# A nanobody against a Chloracidobacterium glutaredoxin domain protein

The target was a glutaredoxin domain-containing protein from Chloracidobacterium, or possibly one domain of it.

Target sequence: MLDEAVYIYDDGEREAEVSRLRAFFMGLGADFKVVNVTEDEAARQLVAKWADNASAAFPIVRIGEKIRAVFFNATPDMLAPAYAPGVGAALTGQPVTVYSAGWCPDCRHLESYLDDAGATYDKIDIERIAGAPEQIIEWSGGRRVVPTVKIGAAALLFNPGPQALGRLLGF

Starting nanobody: EVQLVESGGGLVQPGRSLTLSCAASGSITSFLAMGWYRQAPGKQRELVAAINRTIIDYADSVKGRFTISRDNAKNSIYLQMNSLRPEDTALYYCARFTAPGFGNAYWGQGTQVTVSS

The two are predicted to dock like this:
């Protein structure tokens, strides 16, 4: 994650929140850019694809040119566990949904990790649930990625490492 | 432990220039990100400019007028402030940013910049 490009999206109304994210990524040595969606139609359209109205709360942090993760109403405390072990977890207790496929080894690995940790999560089989493949493709910006993990209204993660997911959830 | 010493503040007329300096000393395990914040009376502290090993980040209000630079050998950063305006009047703080899990940024005591005719 440290060498992934970072995009911070806002609507021009979140200066204090964006300032804290700038400081956070500056300290990590990250390559980051702040994008005001009112001035960037492509960014506005991308943010709209993440639209569940509650999930589109600014500021939004996208990690990776190939979208690896998206965090909504993002804060440094929410993001820190993705970058370092031993920091606190801000997403503990959020509902977890795993978009999965039966043939997927990474899905089995992630689900086994969650099961061993005693996590509660919903599973959506993208081969059995109508619209599920289209949804994960839209969120990822065009890729059919499994596992895809939704953490409440706070995050979308595309094939996250089990340990990184565990840190975010407080395991 | 990191210590930050700012210098170069003063009283200047609008349109003039100043250069601020900040030297970092103490126990530093690796070169990292540093920057400048400012706080005007009655306002919140705001980022002015910051530099890490990858990028330089400026507040919109200072782009094109201020330039941050770094001297790695001296663990120092500088802020060249050109075309100063009365609204640039503030106490300017040097900051060193830390990695997640190591606490908040380190701050200096600040150096006053006053832009007035």
């Amino acid at each position: 994650m440290l060498d992934e490009a970072v995009y911070i999206y806002d609507d021009g109304e979140r200066e204090a929140e964006v300032s804290r994210l700038r400081a956070f990524f500056m300290g990590l040595g990250a390559d980051f850019k702040v994008v005001n969606v009112t001035e960037d139609e492509a960014a506005r359209q991308l943010v709209a694809k993440w639209a569940d109205n509650a999930s589109a709360a600014f500021p939004i942090v996208r990690i990776g040119e190939k979208i690896r993760a998206v965090f909504f109403n993002a804060t440094p405390d929410m993001l820190a566990p993705a970058y370092a072990p031993g920091v606190g977890a801000a997403l503990t207790g959020q509902p977890v949904t795993v978009y999965s496929a039966g043939w997927c080894p990474d899905c089995r690995h992630l689900e086994s990790y969650l099961d061993d940790a005693g996590a509660t999560y919903d599973k959506i089989d993208i081969e059995r649930i109508a619209g599920a493949p289209e949804q994960i493709i839209e969120w990822s910006g065009g890729r059919r990625v499994v596992p895809t993990v939704k953490i409440g209204a706070a995050a979308l993660l595309f094939n996250p490492g089990p340990q990184a997911l565990g840190r975010l959830l407080g395991f | 432990e990191v210590q930050l010493v700012e210098s170069g503040g003063g009283l200047v007329q609008p349109g003039r220039s100043l250069t601020l300096s900040c030297a970092a000393s103490g126990s530093i395990t690796s070169f990292l990100a540093m920057g400048w914040y400012r706080q005007a009376p009655g306002k919140q502290r705001e980022l002015v400019a910051a530099i890490n090993r990858t990028i330089i980040d400026y507040a919109d209000s200072v782009k094109g007028r201020f330039t941050i630079s770094r001297d790695n050998a001296k663990n120092s950063i500088y802020l060249q402030m050109n075309s100063l305006r009365p609204e640039d009047t503030a106490l300017y703080y040097c900051a060193r940013f830390t990695a997640p899990g190591f606490g908040n940024a380190y701050w200096g005591q600040g150096t006053q910049v006053t832009v007035s005719s």

The site comprised a helical stretch of the target from Ala16 to Leu28, the following loop from Gly29 to Phe32, and a patch from Ala80 to Val87. All structures and shifts in binding were computed, and none was measured. Numbering is sequential along each chain and follows no antibody scheme.

## Round 1

Arg53Leu, Thr54Leu and Ile55Thr altered CDR2 of the starting binder, which had no reliable pose from which to read contacts. Predicted affinity declined from that of the start, the running best. The variant could not be placed reliably either, leaving the decline unexplained.

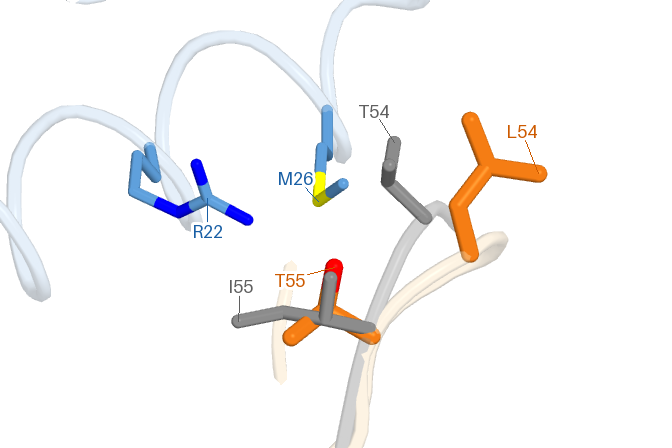
Ile55Thr and Thr54Leu overlaid near target Arg22 and Met26, with old side chains gray, new ones orange and target residues blue. Here and below, any dashes link polar atoms that lie close in one sampled model; only those that persist from model to model count as bonds in the text.

## Round 2

Tyr58Trp enlarged a CDR2 aromatic whose contacts were unknown. The modelled interface was likely worse than that of the running best. No dependable pose emerged to show why.

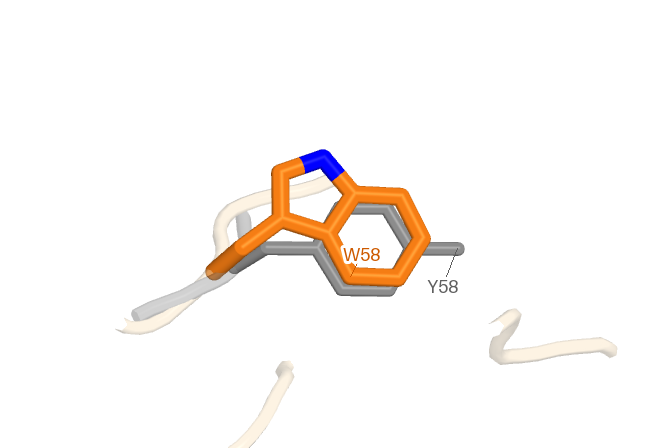
Tyr58Trp in overlay, with no target residue near enough to draw.

## Round 3

Pro100Leu replaced a CDR3 proline, also without known contacts. The change was predicted to be highly beneficial for binding and was carried forward. The binder now took a defined pose, although Leu100 only grazed target Val87. So little contact hardly explained the gain, and freeing the loop backbone may have mattered more in this sequence.

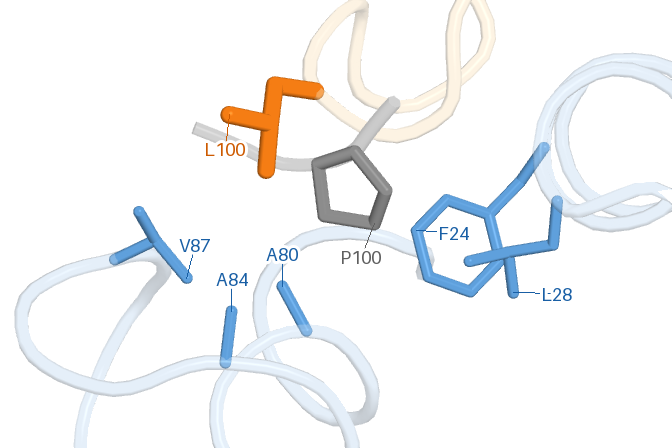
Pro100Leu with target Phe24, Leu28, Ala80 and Val87.

## Round 4

Asn104Trp replaced a CDR3 residue that hydrogen-bonded to target Arg20. In the prediction, the mutant looked like a large step backward. It had no settled pose, perhaps because the bulky indole could not reproduce the small amide's bond.

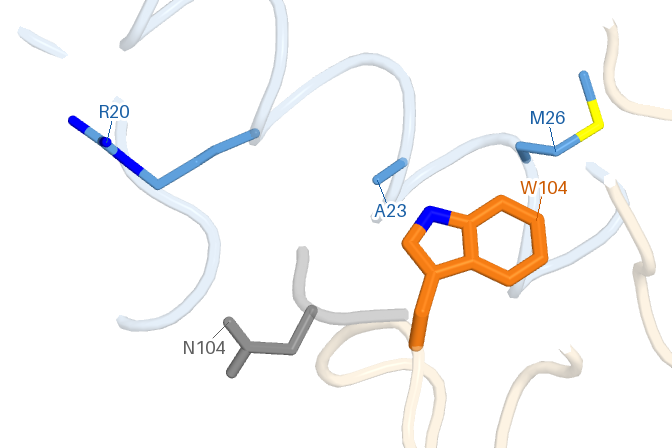
Asn104Trp with target Arg20, Ala23 and Met26.

## Round 5

Ala33Ile changed a CDR1 residue resting on target Met26, and Ile55Met a CDR2 residue against target Asp31 and Phe32. Predicted binding moved sharply downward. The pose became uncertain. Isoleucine may have crowded Met26, but the two changes were not tested separately.

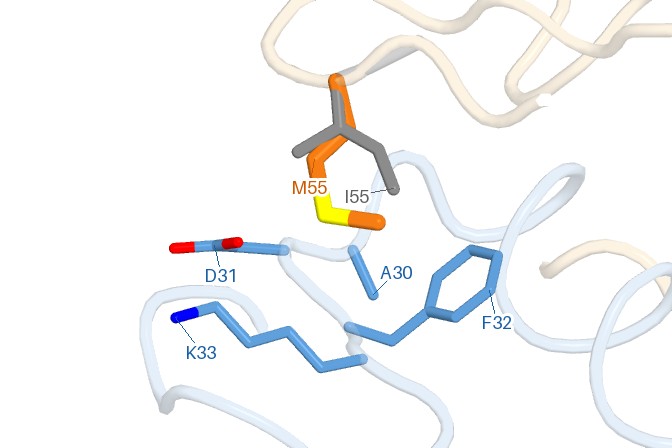
Ile55Met overlaid near target Ala30, Asp31, Phe32 and Lys33.

## Round 6

Thr54Tyr came with Gly103Ile. In CDR2, Thr54 had hydrogen-bonded to the backbone of target Gly29 and touched Ala30 and Asp31, while Gly103 in CDR3 had brushed target Arg20, Ala23, Phe24 and Pro76. Computed affinity fell below that of the running best.

Tyr54 kept the packing and bonded to target Asp3 instead, and binder Arg53 formed a salt bridge there too. Ile103 found no stable partner, and binder Phe102 and Asn104 lost their hydrogen bonds to target Arg20, which may have outweighed the gains.

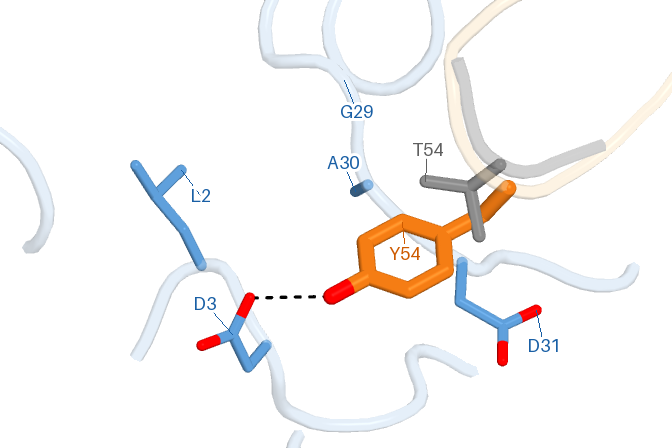
Thr54Tyr with target Asp3, Gly29, Ala30 and Asp31.

## Round 7

Ala33Val, Ala50Ser and Phe102His were combined. Both alanines, in CDR1 and CDR2, had lain against target Met26. Phe102 in CDR3 had contacted target Pro76, Ala80, Val87 and Gly88, with its backbone bonded to Arg20. The set was predicted to be strongly detrimental, and no clear pose remained. Extra bulk or polarity at these largely nonpolar contacts was a plausible cause.

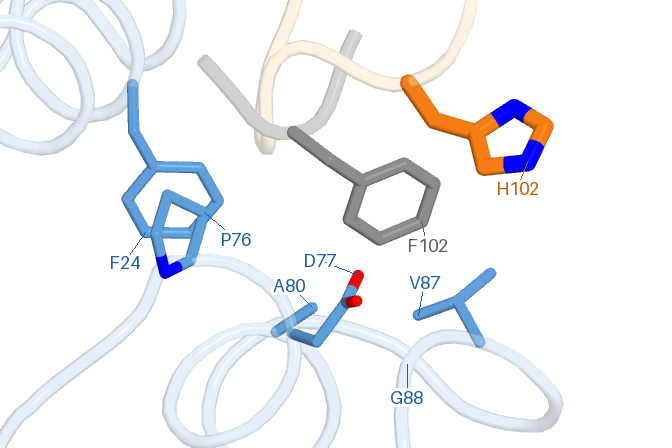
Phe102His overlaid near target Pro76, Ala80, Val87 and Gly88.

## Round 8

Ile55Arg, Ala99Gly and Phe102Tyr altered the binder's contacts with, respectively, target Asp31 and Phe32, Leu28, and the Ala80 patch. As modelled, the mutant looked like a major setback, and it could not be positioned with confidence. Each change removed nonpolar surface or added a polar group, so any could have contributed.

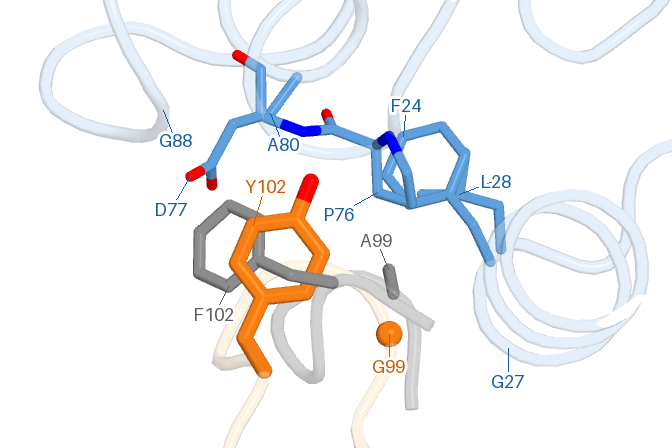
Phe102Tyr and Ala99Gly with target Phe24, Leu28, Pro76 and Ala80.

## Round 9

Ile55Asn and Phe102Arg put polar side chains where the binder had met target Asp31 and Phe32 and the Ala80 patch. The expected direction for binding was steeply downward.

Arg102 kept the backbone bond to target Arg20 and gained a salt bridge with Asp77. Asn55 made only glancing contact, however, and binder Asn52 and Thr54 lost their hydrogen bonds to the target loop. The new charge pair apparently could not offset a loosened CDR2.

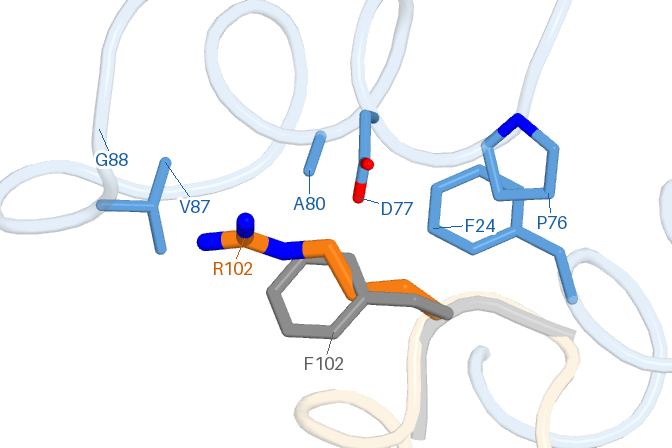
Phe102Arg with target Asp77, Ala80 and Val87.

## Round 10

Gly103Tyr added a ring where CDR3 had lightly touched target Arg20, Ala23, Phe24 and Pro76. Predicted affinity dropped far below that of the running best. Tyr103 held no lasting contact, and both CDR3 hydrogen bonds to target Arg20 disappeared, as they had with Ile103. The loop probably needed glycine's small size or flexibility.

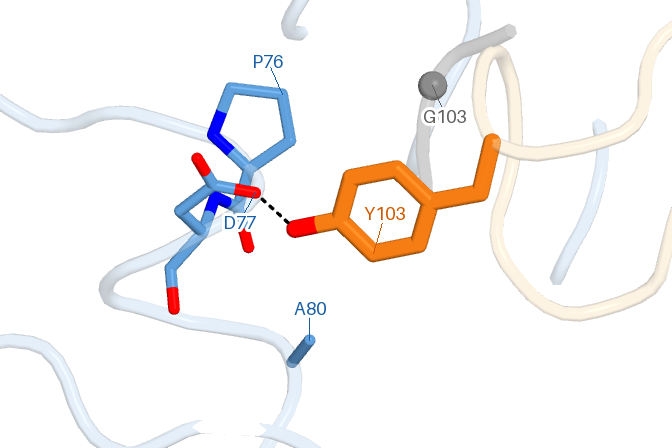
Gly103Tyr overlaid near target Pro76, Asp77 and Ala80.

## Round 11

Phe97Leu shrank a CDR3 residue seated on target Ala23 and Met26. The computed interface was likely poorer than that of the running best.

Leu97 only skimmed those residues and Gly27, and the pose shifted. Binder Leu32 reached target Leu28, and framework Leu47 reached target Ser19 and Ala23, but CDR2 lost two hydrogen bonds to the target loop. The trade seemed unfavorable.

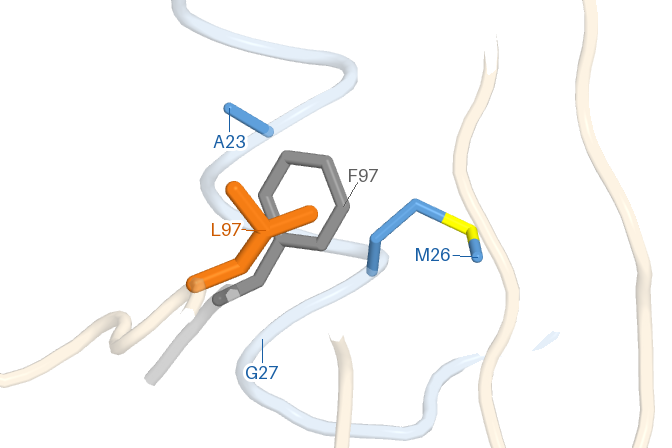
Phe97Leu with target Ala23, Met26 and Gly27.

## Round 12

Ala50Gly and Ile55Phe were made together with Phe97Leu. Ala50 had touched target Met26, Ile55 target Asp31 and Phe32, and Phe97 target Ala23 and Met26. The combination was predicted to benefit binding and became the running best.

The pose shifted, again at the cost of two CDR2 hydrogen bonds. Phe55 spanned target Met26, Asp31 and Phe32, while Leu97 pressed on Met26 and Gly50 scarcely reached it. Since Phe97Leu alone had fared worse, one or both companions presumably compensated, perhaps through the broader ring at position 55.

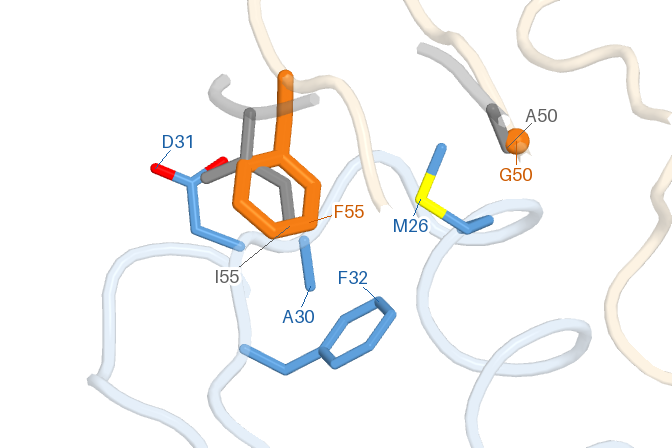
Ile55Phe and Ala50Gly with target Met26, Asp31 and Phe32.

## Round 13

Asn52Thr changed a CDR2 residue lying on target Met26, and Leu100Pro restored proline where leucine now touched target Asp77 and Ala80. The mutant looked like an improvement in the prediction, and both changes were kept.

Pro100 nestled against target Phe24, Ala80 and Val87, while Thr52 had little contact with Met26. Proline may have suited the shifted pose despite the result of round 3, although its effect could not be separated from that of Thr52.

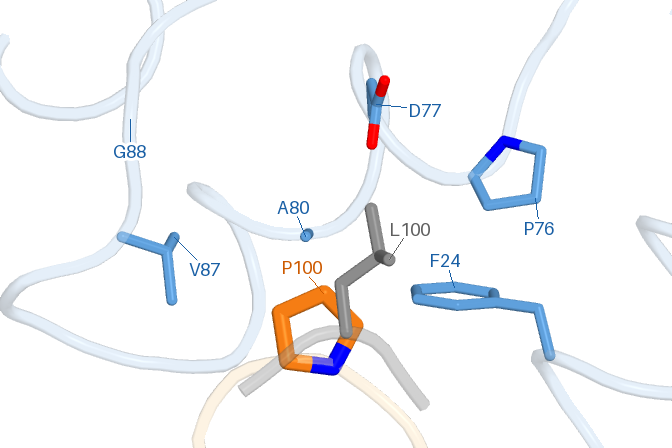
Leu100Pro with target Phe24, Asp77, Ala80 and Val87.

## Round 14

Phe55Thr and Asp57Ile replaced two CDR2 residues that lay against target Met26 and Phe32. Phe55 had also touched target Asp31, and Asp57 had formed a salt bridge with target Arg22. Modelled binding went sharply downward, with no trustworthy pose. Losing the ring, the charge or both could have been responsible.

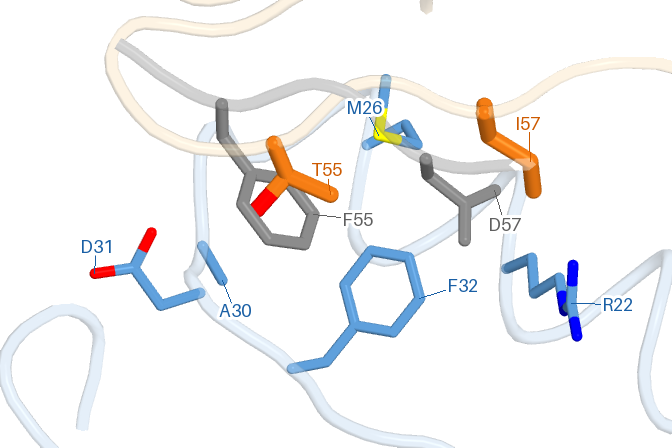
Phe55Thr and Asp57Ile with target Arg22, Met26 and Phe32.

## Round 15

Phe55Leu and Asp57Tyr changed the same pair, which faced target Arg22, Met26 and the loop. Predicted affinity declined steeply from the running best, and the pose was again unresolved. Larger replacements apparently could not stand in for the phenyl ring and carboxylate either.

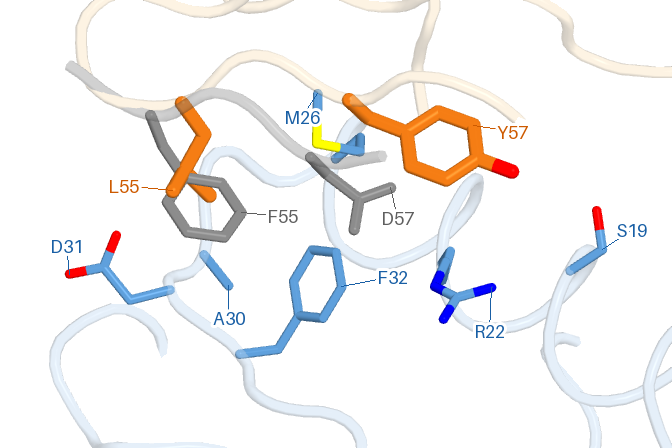
Phe55Leu and Asp57Tyr with target Arg22, Met26, Asp31 and Phe32.

## Round 16

Leu32Ile in CDR1 accompanied Ile51Arg and Phe55Ile in CDR2. Leu32 had rested on target Gly29, Ile51 had grazed target Met26, and Phe55 had covered Met26, Asp31 and Phe32. The predicted interface was likely much worse than that of the running best.

Ile55 retained only target Asp31, and Ile32 and Arg51 made marginal contacts. Binder Asp60 gained a salt bridge with target Arg22, while Leu47 lost its backbone bond there. Thinner packing was a likely cause, though no change was isolated.

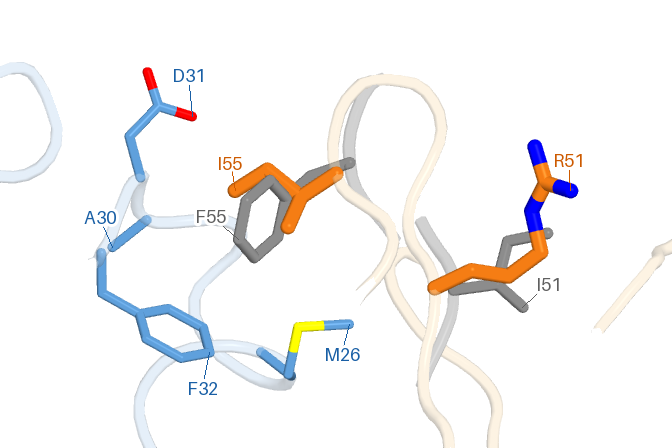
Phe55Ile and Ile51Arg with target Met26, Asp31 and Phe32.

## The best design and what the target wants

The round 13 design was best overall and was predicted to bind far better than the start, with a confidently modelled interface. It carried Ala50Gly, Asn52Thr, Ile55Phe and Phe97Leu.

Final sequence: EVQLVESGGGLVQPGRSLTLSCAASGSITSFLAMGWYRQAPGKQRELVAGITRTFIDYADSVKGRFTISRDNAKNSIYLQMNSLRPEDTALYYCARLTAPGFGNAYWGQGTQVTVSS

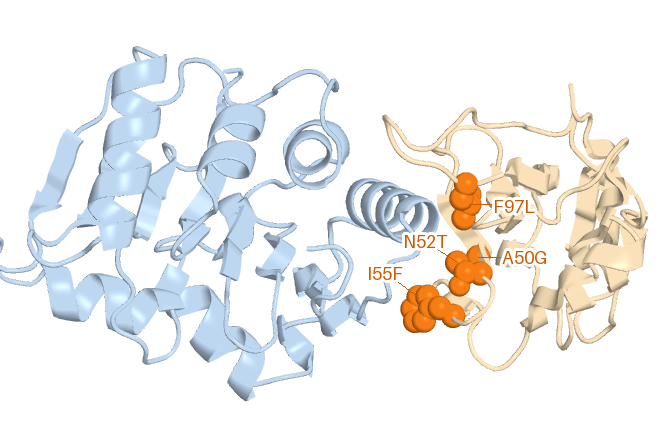
The final complex, with the target pale blue, the binder pale orange and side chains that differ from the start as orange spheres.

The predictions favored surrounding target Met26 with a small Ala33, an aliphatic Leu97, an aromatic Phe55 and an acidic Asp57 that also paired with target Arg22. Leu97 was favored only alongside Gly50 and Phe55, and positions 33, 55 and 57 were never changed alone.

In CDR3 they favored nonpolar side chains: Ala99 on target Phe24 and Leu28, Pro100 on target Phe24, Ala80 and Val87, and Phe102 on target Leu28. The preference at position 100 appeared to depend on context. Binder Leu32 covered target Gly29, and the framework added hydrogen bonds from Gln44 to target Arg20 and from the Leu47 backbone to target Ser19 and Arg22.

The predictions disfavored bulky residues at binder positions 103 and 104, along with combinations that enlarged Ala33, made 55 or 102 more polar, or replaced Phe55 and Asp57 together. New salt bridges did not rescue variants that gave up existing packing and hydrogen bonds.